Tuning a minibinder against ferredoxin-dependent glutamate synthase 1

The target is ferredoxin-dependent glutamate synthase 1 from the Terrabacteria group, possibly a single domain of it.

Target sequence: MAGERFAVRNSGATAVVEGVGDHGCEYMTGGRVAVLGKTGRNFAAGMSGGVAYVLDVDSDLYRNVNKQMVNIERISSKFDVNELKSMIEEHVACTNSEIGKEILEHFKEYLPKFKKIIPVDYERMLTTILQLEEQGMSSEQAKTEAFYALKGEK

Starting binder: MTLEEVKEEAKRRFEDVIPGVSIELKDGEVIITAEFFMDIYIMHKQLRPLLSKDFALRLQTRNRITIRRR

In silico complex, binder last:
């Protein structure tokens, strides 16, 4: 179990932990995280990019996040399923994790209990990028414009 | 490439990947809907390079994209 402030300001790393204290993924800007257990309070506070997968057995993760700042989704597409499974497989290979093995052995049972955390501002930025690209802007220019437009609104 | 071929290519790529995705050709447009925005975003990013500039690929809502011939 990781302590407080796990993955604070993560900008691109991939990590798997079996639980976190308060402020997990705070101010994360990129990367991928899987939490195979409980979180503390203020999970994903200030998160602006990246994705977190969280095992939410008791359906109480919503108490630990600001729902106005993040979207909590179920995991269903193979894009996410394959990524999550791969992350857990690597974690087990590296650590011999008992909870990781349990999840993999019963993956169909555990998968519906996982939630995907995505920042609201991240969705807005991605929407703006697509709209700018449709207007003829290059991907690189669209990313830059969307980033500054989002910052200017705050 | 025709809109029917665009529809079939989208089906081939996504129908078995994204549960509940709807891919239809209706009224001169291929219409793609899905429950979650990130699936829509990924489909948009994967479809854009497959389409010539003769096609307009548009994000209509956070849950819908359309493809039509210009």
């Amino acid at each position: 179990m990781a302590g407080e402030r796990f993955a604070v300001r993560n900008s691109g790393a991939t990590a798997v932990v079996e639980g976190v204290g308060d402020h997990g993924c705070e101010y994360m800007t990129g990367g991928r995280v899987a939490v195979l257990g409980k979180t503390g309070r203020n999970f994903a506070a200030g998160m602006s990019g990246g994705v977190a997968y969280v095992l939410d057995v008791d359906s109480d993760l919503y108490r630990n996040v600001n729902k106005q700042m993040v979207n909590i989704e179920r995991i269903s597409s193979k894009f996410d399923v394959n990524e999550l499974k791969s992350m857990i497989e690597e974690h087990v290979a590296c650590t011999n994790s008992e909870i990781g093995k349990e999840i993999l052995e019963h993956f169909k049972e555990y998968l519906p209990k996982f939630k995907k955390i995505i920042p609201v501002d991240y969705e807005r930025m991605l929407t703006t990028i697509l709209q700018l690209e449709e207007q003829g802007m290059s991907s690189e220019q669209a990313k830059t414009e969307a980033f500054y437009a989002l910052k200017g609104e705050k | 490439m025709t809109l029917e071929e665009v529809k079939e290519e989208a089906k081939r790529r996504f129908e078995d990947v994204i549960p509940g995705v709807s891919i239809e050709l209706k009224d001169g447009e291929v219409i793609i809907t899905a429950e979650f925005f990130m699936d829509i975003y990924i489909m948009h990013k994967q479809l854009r390079p497959l389409l010539s500039k003769d096609f307009a690929l548009r994000l209509q809502t956070r849950n819908r994209i359309t493809i039509r011939r210009r």

All structures and outcomes here are computed predictions, not laboratory measurements.

The first mutant swaps the binder's valine 17 to alanine and lysine 45 to arginine. Val17 rests on the target's Lys78 and Phe79, with a backbone hydrogen bond to Lys78, while Lys45 touches its Leu130 and forms a salt bridge with Glu133. Does the mutant bind better?

Prediction: Yes, binding goes up, and this becomes the running best. Ala17 retains valine's contacts, and Arg45 keeps the bridge but leaves Leu130. The binder's Asp16 also loses a backbone hydrogen bond to Lys78, so the contacts do not explain the gain.

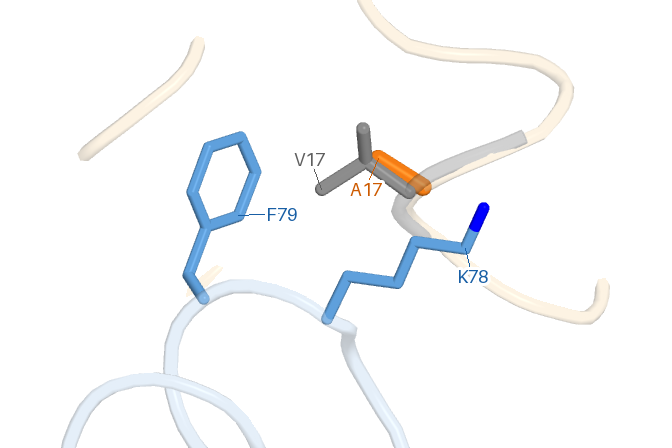
Valine 17 to alanine beside Lys78 and Phe79, with the old side chain gray, the new one orange and target residues blue. Each close-up shows one of several predicted models, with close polar atoms joined by dashes; a bond that most other predictions lack is treated as absent in the text.

Is aspartate 39 to asparagine, with leucine 57 to arginine, beneficial, detrimental or neutral? Asp39, in the binder's second helix, hydrogen-bonds to the target's Ser77 and sits near its like-charged Asp80. Leu57, in the third strand, grazes the target's Glu134.

Prediction: Strongly detrimental. The binder no longer finds a reliable position. Removing a repulsive charge sounds helpful, but any benefit appears to be outweighed.

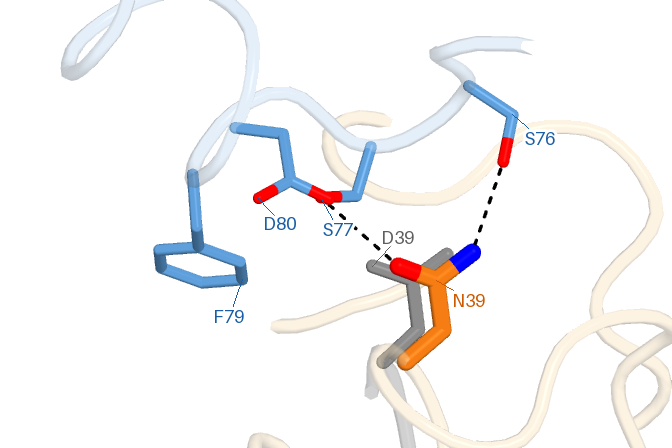
Aspartate 39 to asparagine near the target's Ser77 and Asp80.

The second helix lays Phe37 against the target's Glu123 and Leu126, and Tyr41 against Leu126 and Leu130. Do phenylalanine 37 to lysine and tyrosine 41 to glutamate make a weaker or stronger partner?

Prediction: Much weaker, with no dependable binding arrangement. Charged groups are probably poor substitutes for aromatic rings covering exposed leucines.

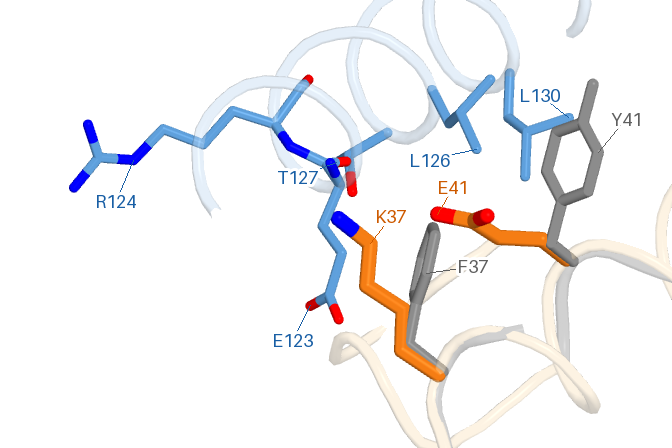
Phenylalanine 37 to lysine and tyrosine 41 to glutamate, overlaid on the earlier pose near the target's Leu126 and Leu130.

Do arginine 45 to lysine and arginine 62 to glycine improve binding? Arg45 pairs with the target's Glu133, and Arg62, in a loop, with its Glu123.

Prediction: No, it binds far worse, and its placement becomes uncertain. Lys45 reached Glu133 in the starting design, so suspicion falls on glycine, which cannot bridge to Glu123, though neither swap is tested alone.

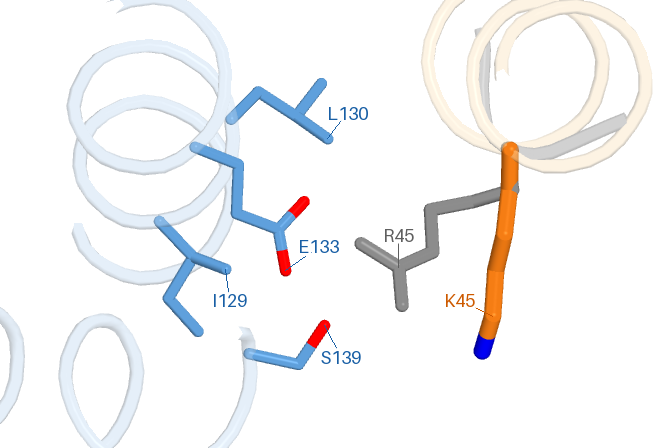
Arginine 45 to lysine, overlaid on the earlier pose near the target's Leu130 and Glu133.

Which label fits alanine 17 to arginine with leucine 59 to alanine: beneficial, detrimental or neutral? Ala17 nestles against the target's Lys78 and Phe79. Leu59 covers its Thr127 and Leu130 and makes a backbone hydrogen bond to Glu134.

Prediction: Highly detrimental. No convincing complex forms. Arginine may crowd and repel Lys78, while alanine may leave Leu130 partly uncovered.

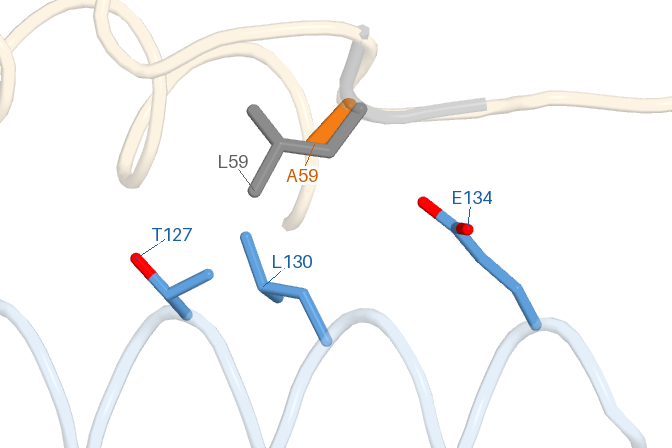
Leucine 59 to alanine, overlaid on the earlier pose by the target's Thr127, Leu130 and Glu134.

Gln46 only brushes the target's Phe79, as Leu57 does its Glu134. Is a mutant with glutamine 46 to asparagine and leucine 57 to asparagine weaker or stronger?

Prediction: Far weaker, it appears. Asn46 has no lasting contact, Asn57 still skims Glu134, and the binder's Leu59 loses its hydrogen bond there. These small changes hardly explain the drop; Leu57 may help support the binder's own fold.

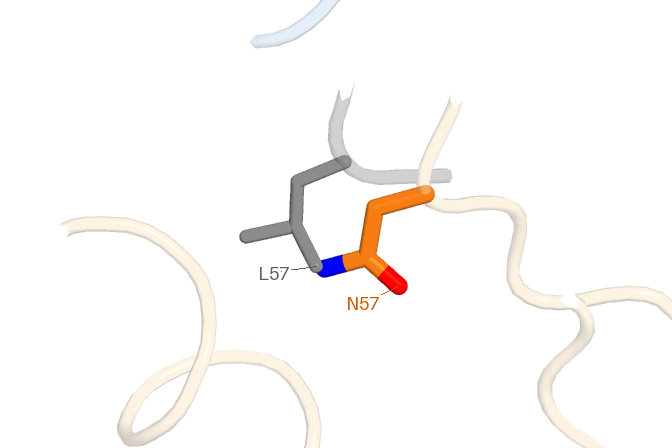
Leucine 57 to asparagine, with no target residue close enough to draw.

Do phenylalanine 36 to tyrosine and arginine 62 to methionine help binding? Phe36 leans from a loop onto the target's Glu73 and Arg74, and Arg62 bridges to its Glu123.

Prediction: No, it binds much worse, without a trustworthy pose. Methionine has length but no charge to offer Glu123, and tyrosine's added hydroxyl may also fit poorly.

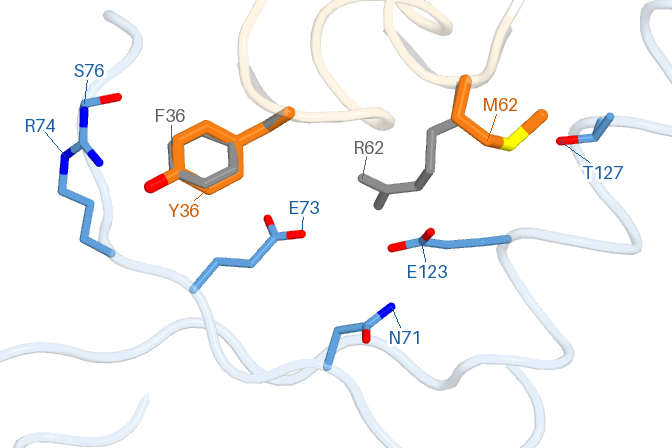
Arginine 62 to methionine and phenylalanine 36 to tyrosine, overlaid on the earlier pose by the target's Glu73, Arg74 and Glu123.

His44 lies on the target's Leu130 and hydrogen-bonds to Glu134, which Leu57 lightly touches. Is histidine 44 to arginine, with leucine 57 to isoleucine, beneficial, detrimental or neutral?

Prediction: Neutral, so neither swap is kept. Arg44 stays on Leu130 and forms a salt bridge with Glu134, as do the binder's Arg48 and Arg70. The backbone hydrogen bond to Glu134 moves from Leu59 to Ile57. Crowding charges around an exposed glutamate seems to add little.

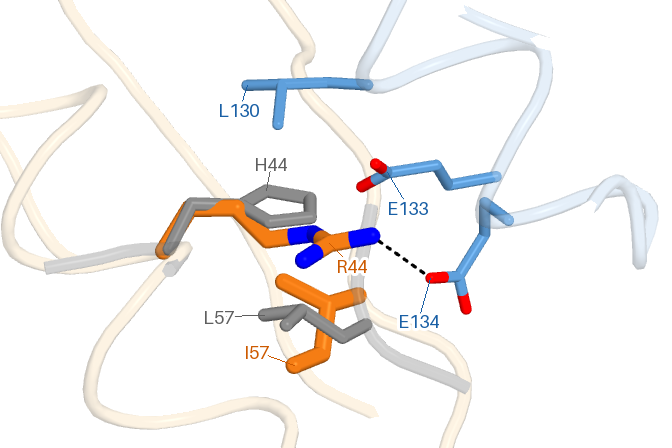
Histidine 44 to arginine and leucine 57 to isoleucine near the target's Leu130 and Glu134.

Do phenylalanine 14 to tyrosine and arginine 45 to glutamate give a weaker or stronger partner? Phe14, in the first helix, meets the target's Phe79, and Arg45 pairs with its Glu133.

Prediction: Much weaker, with no settled position on the target. Glu45 probably turns attraction to Glu133 into repulsion, and the tyrosine hydroxyl may be unwelcome beside Phe79.

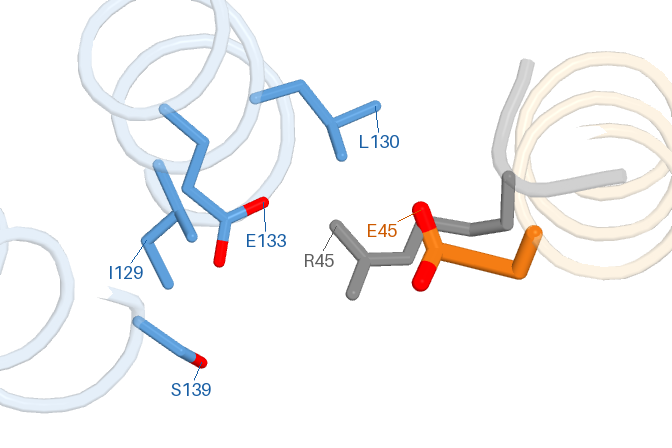
Arginine 45 to glutamate near the target's Glu133.

Ile42, in the second helix, presses on the target's Phe79, while Arg58, in the third strand, scarcely reaches its Glu134. Do isoleucine 42 to arginine and arginine 58 to histidine improve binding?

Prediction: Yes, binding goes up, and the running best takes both swaps. Arg42 still lies against Phe79, His58 hydrogen-bonds to Glu134, and the binder's Arg48 gains a hydrogen bond to the target's Ser139. Arginine's long side chain may preserve the packing while its charge suits nearby Asp80, but either swap could be responsible.

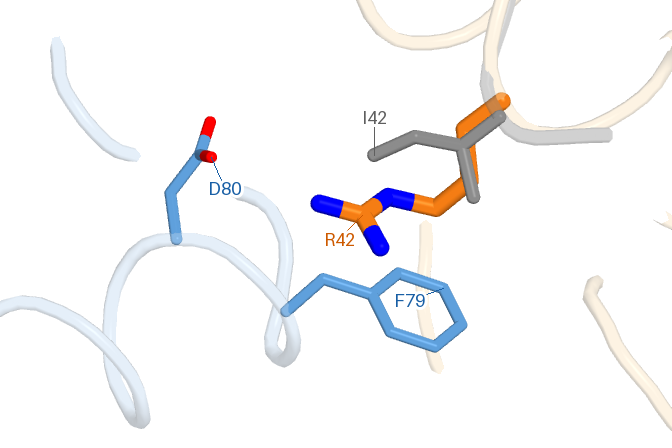
Isoleucine 42 to arginine beside the target's Phe79 and Asp80.

How would you label arginine 42 to lysine with arginine 62 to asparagine: beneficial, detrimental or neutral? Arg42 covers the target's Phe79, and Arg62 pairs with its Glu123.

Prediction: Detrimental. Lys42 keeps Phe79 and bridges to the target's Asp80, but approaches its like-charged Lys116. Asn62 trades the Glu123 bridge for a hydrogen bond to Thr127, plausibly a poor exchange. The binder's Ala17 also slips off Phe79, and Arg48 off Ser139.

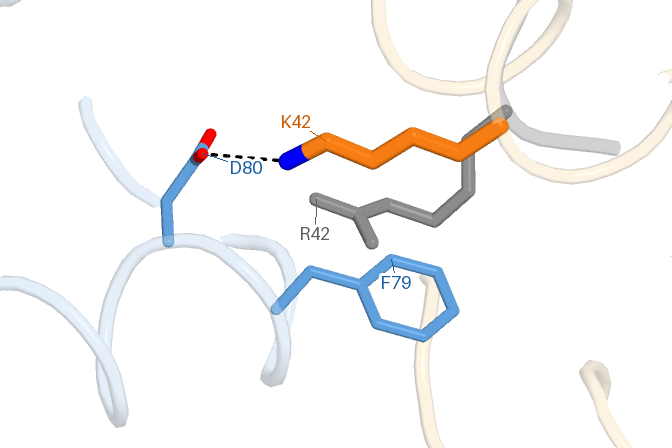
Arginine 42 to lysine beside the target's Phe79 and Asp80.

Is the mutant with lysine 53 to proline and phenylalanine 55 to methionine weaker or stronger? Neither Lys53, in a loop, nor Phe55, in the third strand, touches the target consistently.

Prediction: Apparently neither, and the running best stands. The new residues also stay clear. Arg48 loses its bond to the target's Ser139, suggesting that this contact matters little.

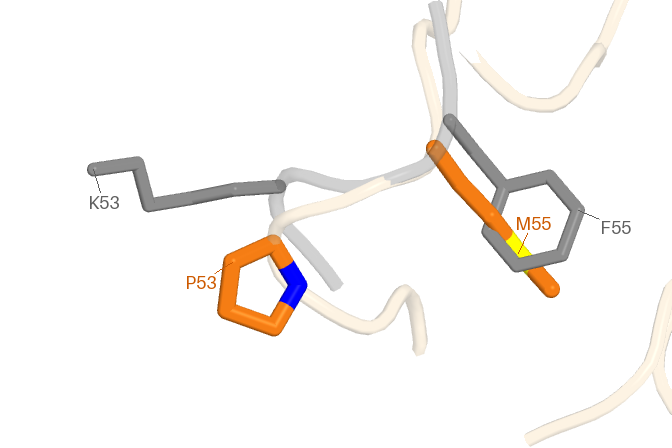
Lysine 53 to proline and phenylalanine 55 to methionine, with no target residue close enough to draw.

Ala17 holds the target's Lys78 backbone and joins Ile18 against its Phe79. Do alanine 17 to glycine and isoleucine 18 to lysine make the binder bind better?

Prediction: No, it binds far worse. Both positions let go, the binder's Pro19 leaves the target's Ser76, and its Glu35 loses a salt bridge to Arg74. Glycine may loosen the helix end, while lysine likely suits Phe79 less than isoleucine does.

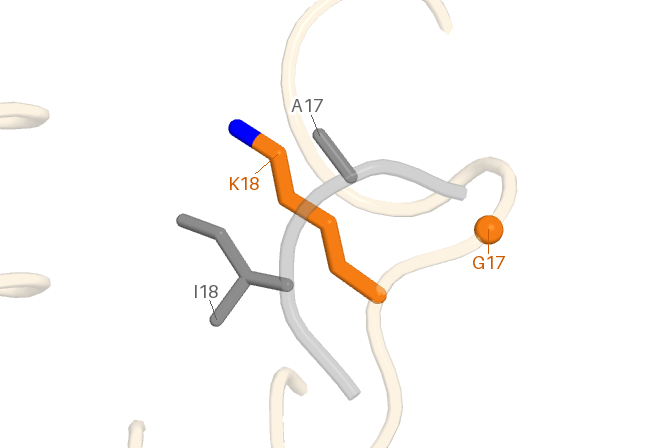
Alanine 17 to glycine and isoleucine 18 to lysine, with the old binder overlaid on the new pose and no target residue close enough to draw.

Is glutamate 29 to lysine, with lysine 53 to proline, beneficial, detrimental or neutral? Glu29, in the second strand, and Lys53 have no regular partner on the target.

Prediction: Neutral, and the swaps are dropped. Neither new residue engages the target, which is probably why even a charge reversal passes unnoticed.

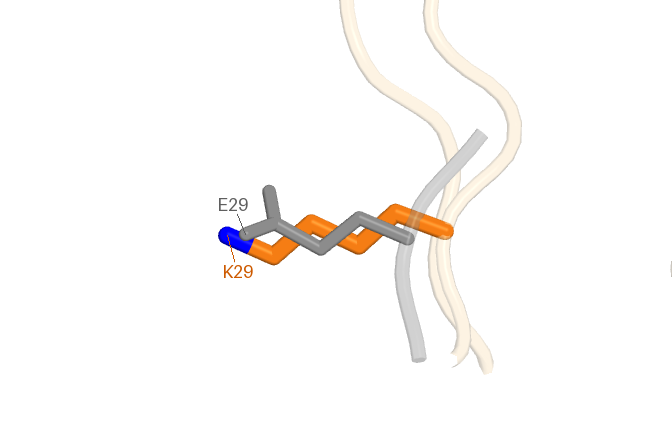
Glutamate 29 to lysine, with no target residue near enough to show.

Asp39 remains near the target's Asp80, and Leu57 at the fringe of its Glu134. Do aspartate 39 to glutamine and leucine 57 to arginine yield a weaker or stronger partner?

Prediction: Much weaker, and the binder cannot be placed with confidence. Leu57 has tolerated isoleucine, whereas every mutant making it polar has fared badly. That hints at a hydrophobic requirement, although losing Asp39 could also hurt.

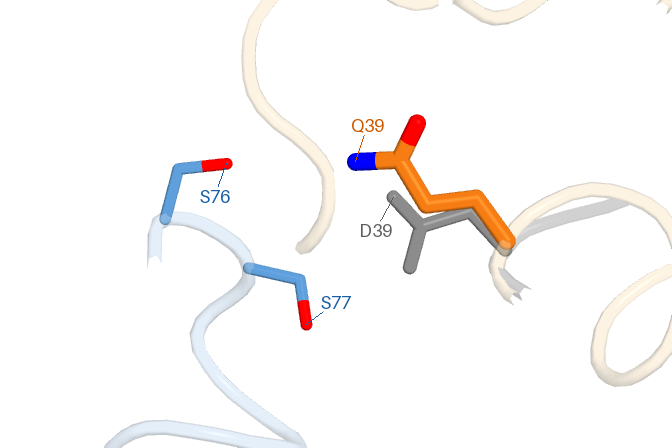
Aspartate 39 to glutamine, overlaid on the earlier pose near the target's Ser76 and Ser77.

Do glutamate 8 to arginine and lysine 53 to proline raise binding? Glu8, in the first helix, makes no sustained target contact, and neither does Lys53.

Prediction: No, binding stays about the same, and nothing is carried forward. Both replacements seem too remote to matter, and Arg48 again releases the target's Ser139 without evident cost.

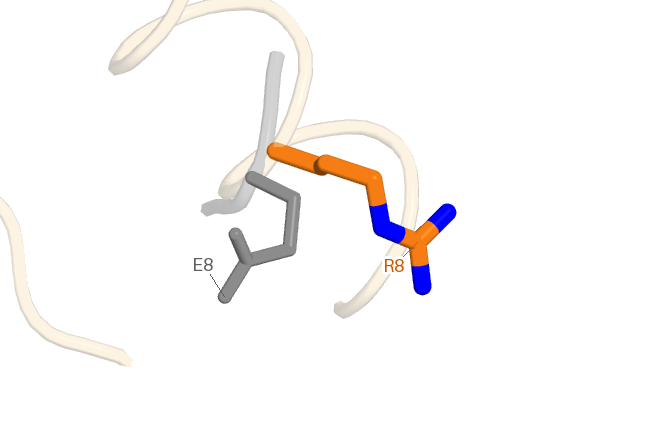
Glutamate 8 to arginine, with no target residue close enough to draw.

Glu29 and the third strand's Thr61 both lack a stable hold on the target. Is glutamate 29 to lysine, with threonine 61 to asparagine, beneficial, detrimental or neutral?

Prediction: Neutral, leaving the running best unchanged. Neither swap creates a contact, and only Arg48's apparently dispensable bond to the target's Ser139 disappears.

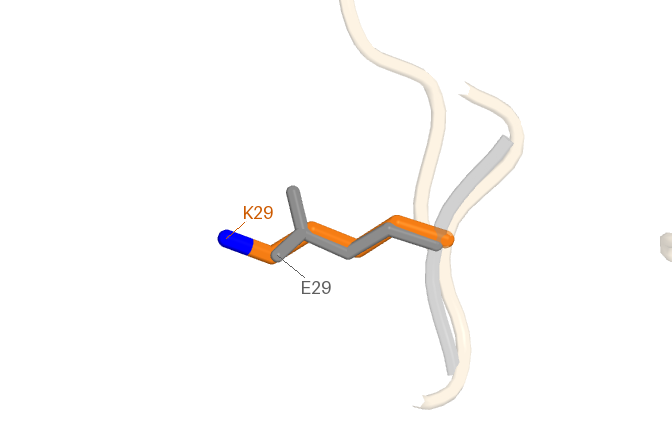
Glutamate 29 to lysine, with no target residue in range to draw.

Do phenylalanine 36 to glycine and arginine 62 to histidine make a weaker or stronger partner? Phe36 rests on the target's Glu73 and Arg74, and Arg62 bridges to its Glu123.

Prediction: Far weaker, it appears. Gly36 loses touch with the target, His62 settles on its Thr127 with a hydrogen bond, and Arg48 leaves Ser139. Thr127 seemingly cannot make up for the missing ring and salt bridge.

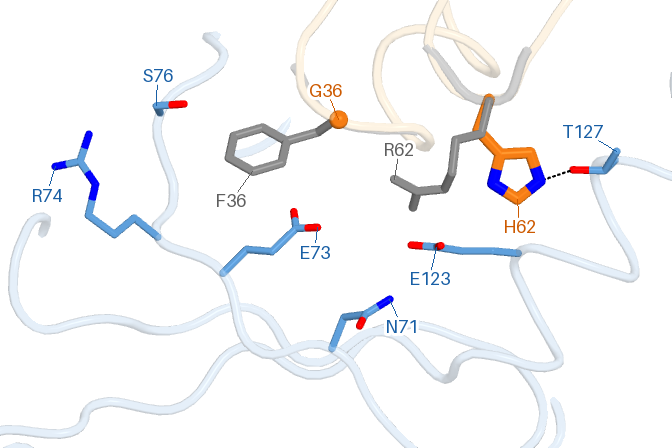
Arginine 62 to histidine and phenylalanine 36 to glycine near the target's Glu73, Arg74, Glu123 and Thr127.

Phe14 contacts the target's Phe79, while Phe37 spans its Glu123, Leu126 and Thr127. Do phenylalanine 14 to alanine and phenylalanine 37 to leucine improve binding?

Prediction: No, it binds much worse, and no clear pose emerges. Both replacements are hydrophobic but smaller, so size or ring shape probably matters at one or both positions.

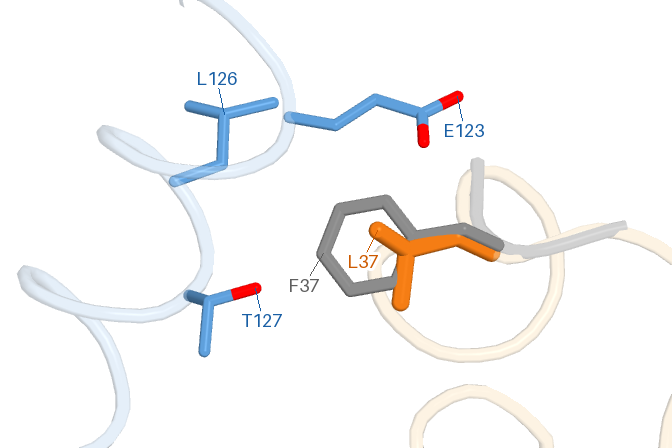
Phenylalanine 37 to leucine, overlaid on the earlier pose by the target's Glu123, Leu126 and Thr127.

The overall best carries valine 17 to alanine, isoleucine 42 to arginine, lysine 45 to arginine and arginine 58 to histidine. It has a confidently modelled interface and is predicted to bind far better than the start.

Final binder: MTLEEVKEEAKRRFEDAIPGVSIELKDGEVIITAEFFMDIYRMHRQLRPLLSKDFALHLQTRNRITIRRR

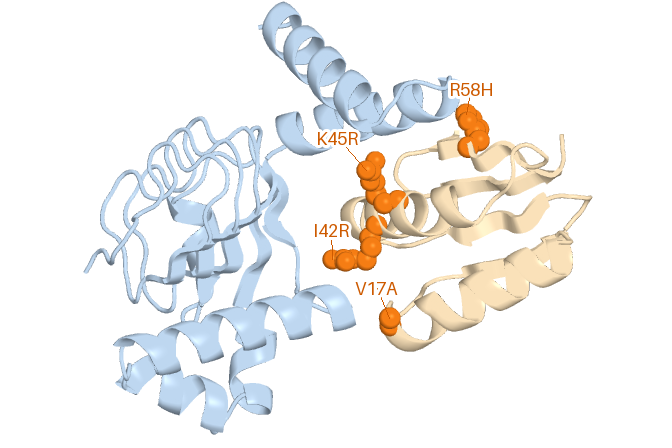
The final complex, with the target pale blue, the binder pale orange and the changed side chains as orange spheres.

The predictions favor covering two hydrophobic patches, though the paired swaps leave each residue's share uncertain. The target's Phe79 takes the binder's Phe14, a small Ala17, an aliphatic Ile18 and the long Arg42, with position 17 also bonding to the Lys78 backbone. The target's Leu126 and Leu130 suit bulky, largely nonpolar side chains, supplied by Phe37, Met38, Tyr41 and Leu59. The binder's Phe36 adds a ring against the target's Glu73 and Arg74.

Around these patches, the predictions favor arginine at binder position 62 for Glu123, a positive charge at 45 for Glu133, and hydrogen-bond donors such as histidine at 44 and 58 for Glu134. They argue against shrinking the aromatics, placing charges over the leucines, putting an acid at 45, replacing Arg62 or making position 57 polar. Extra salt bridges to Glu134 and swaps away from the interface bring no predicted gain.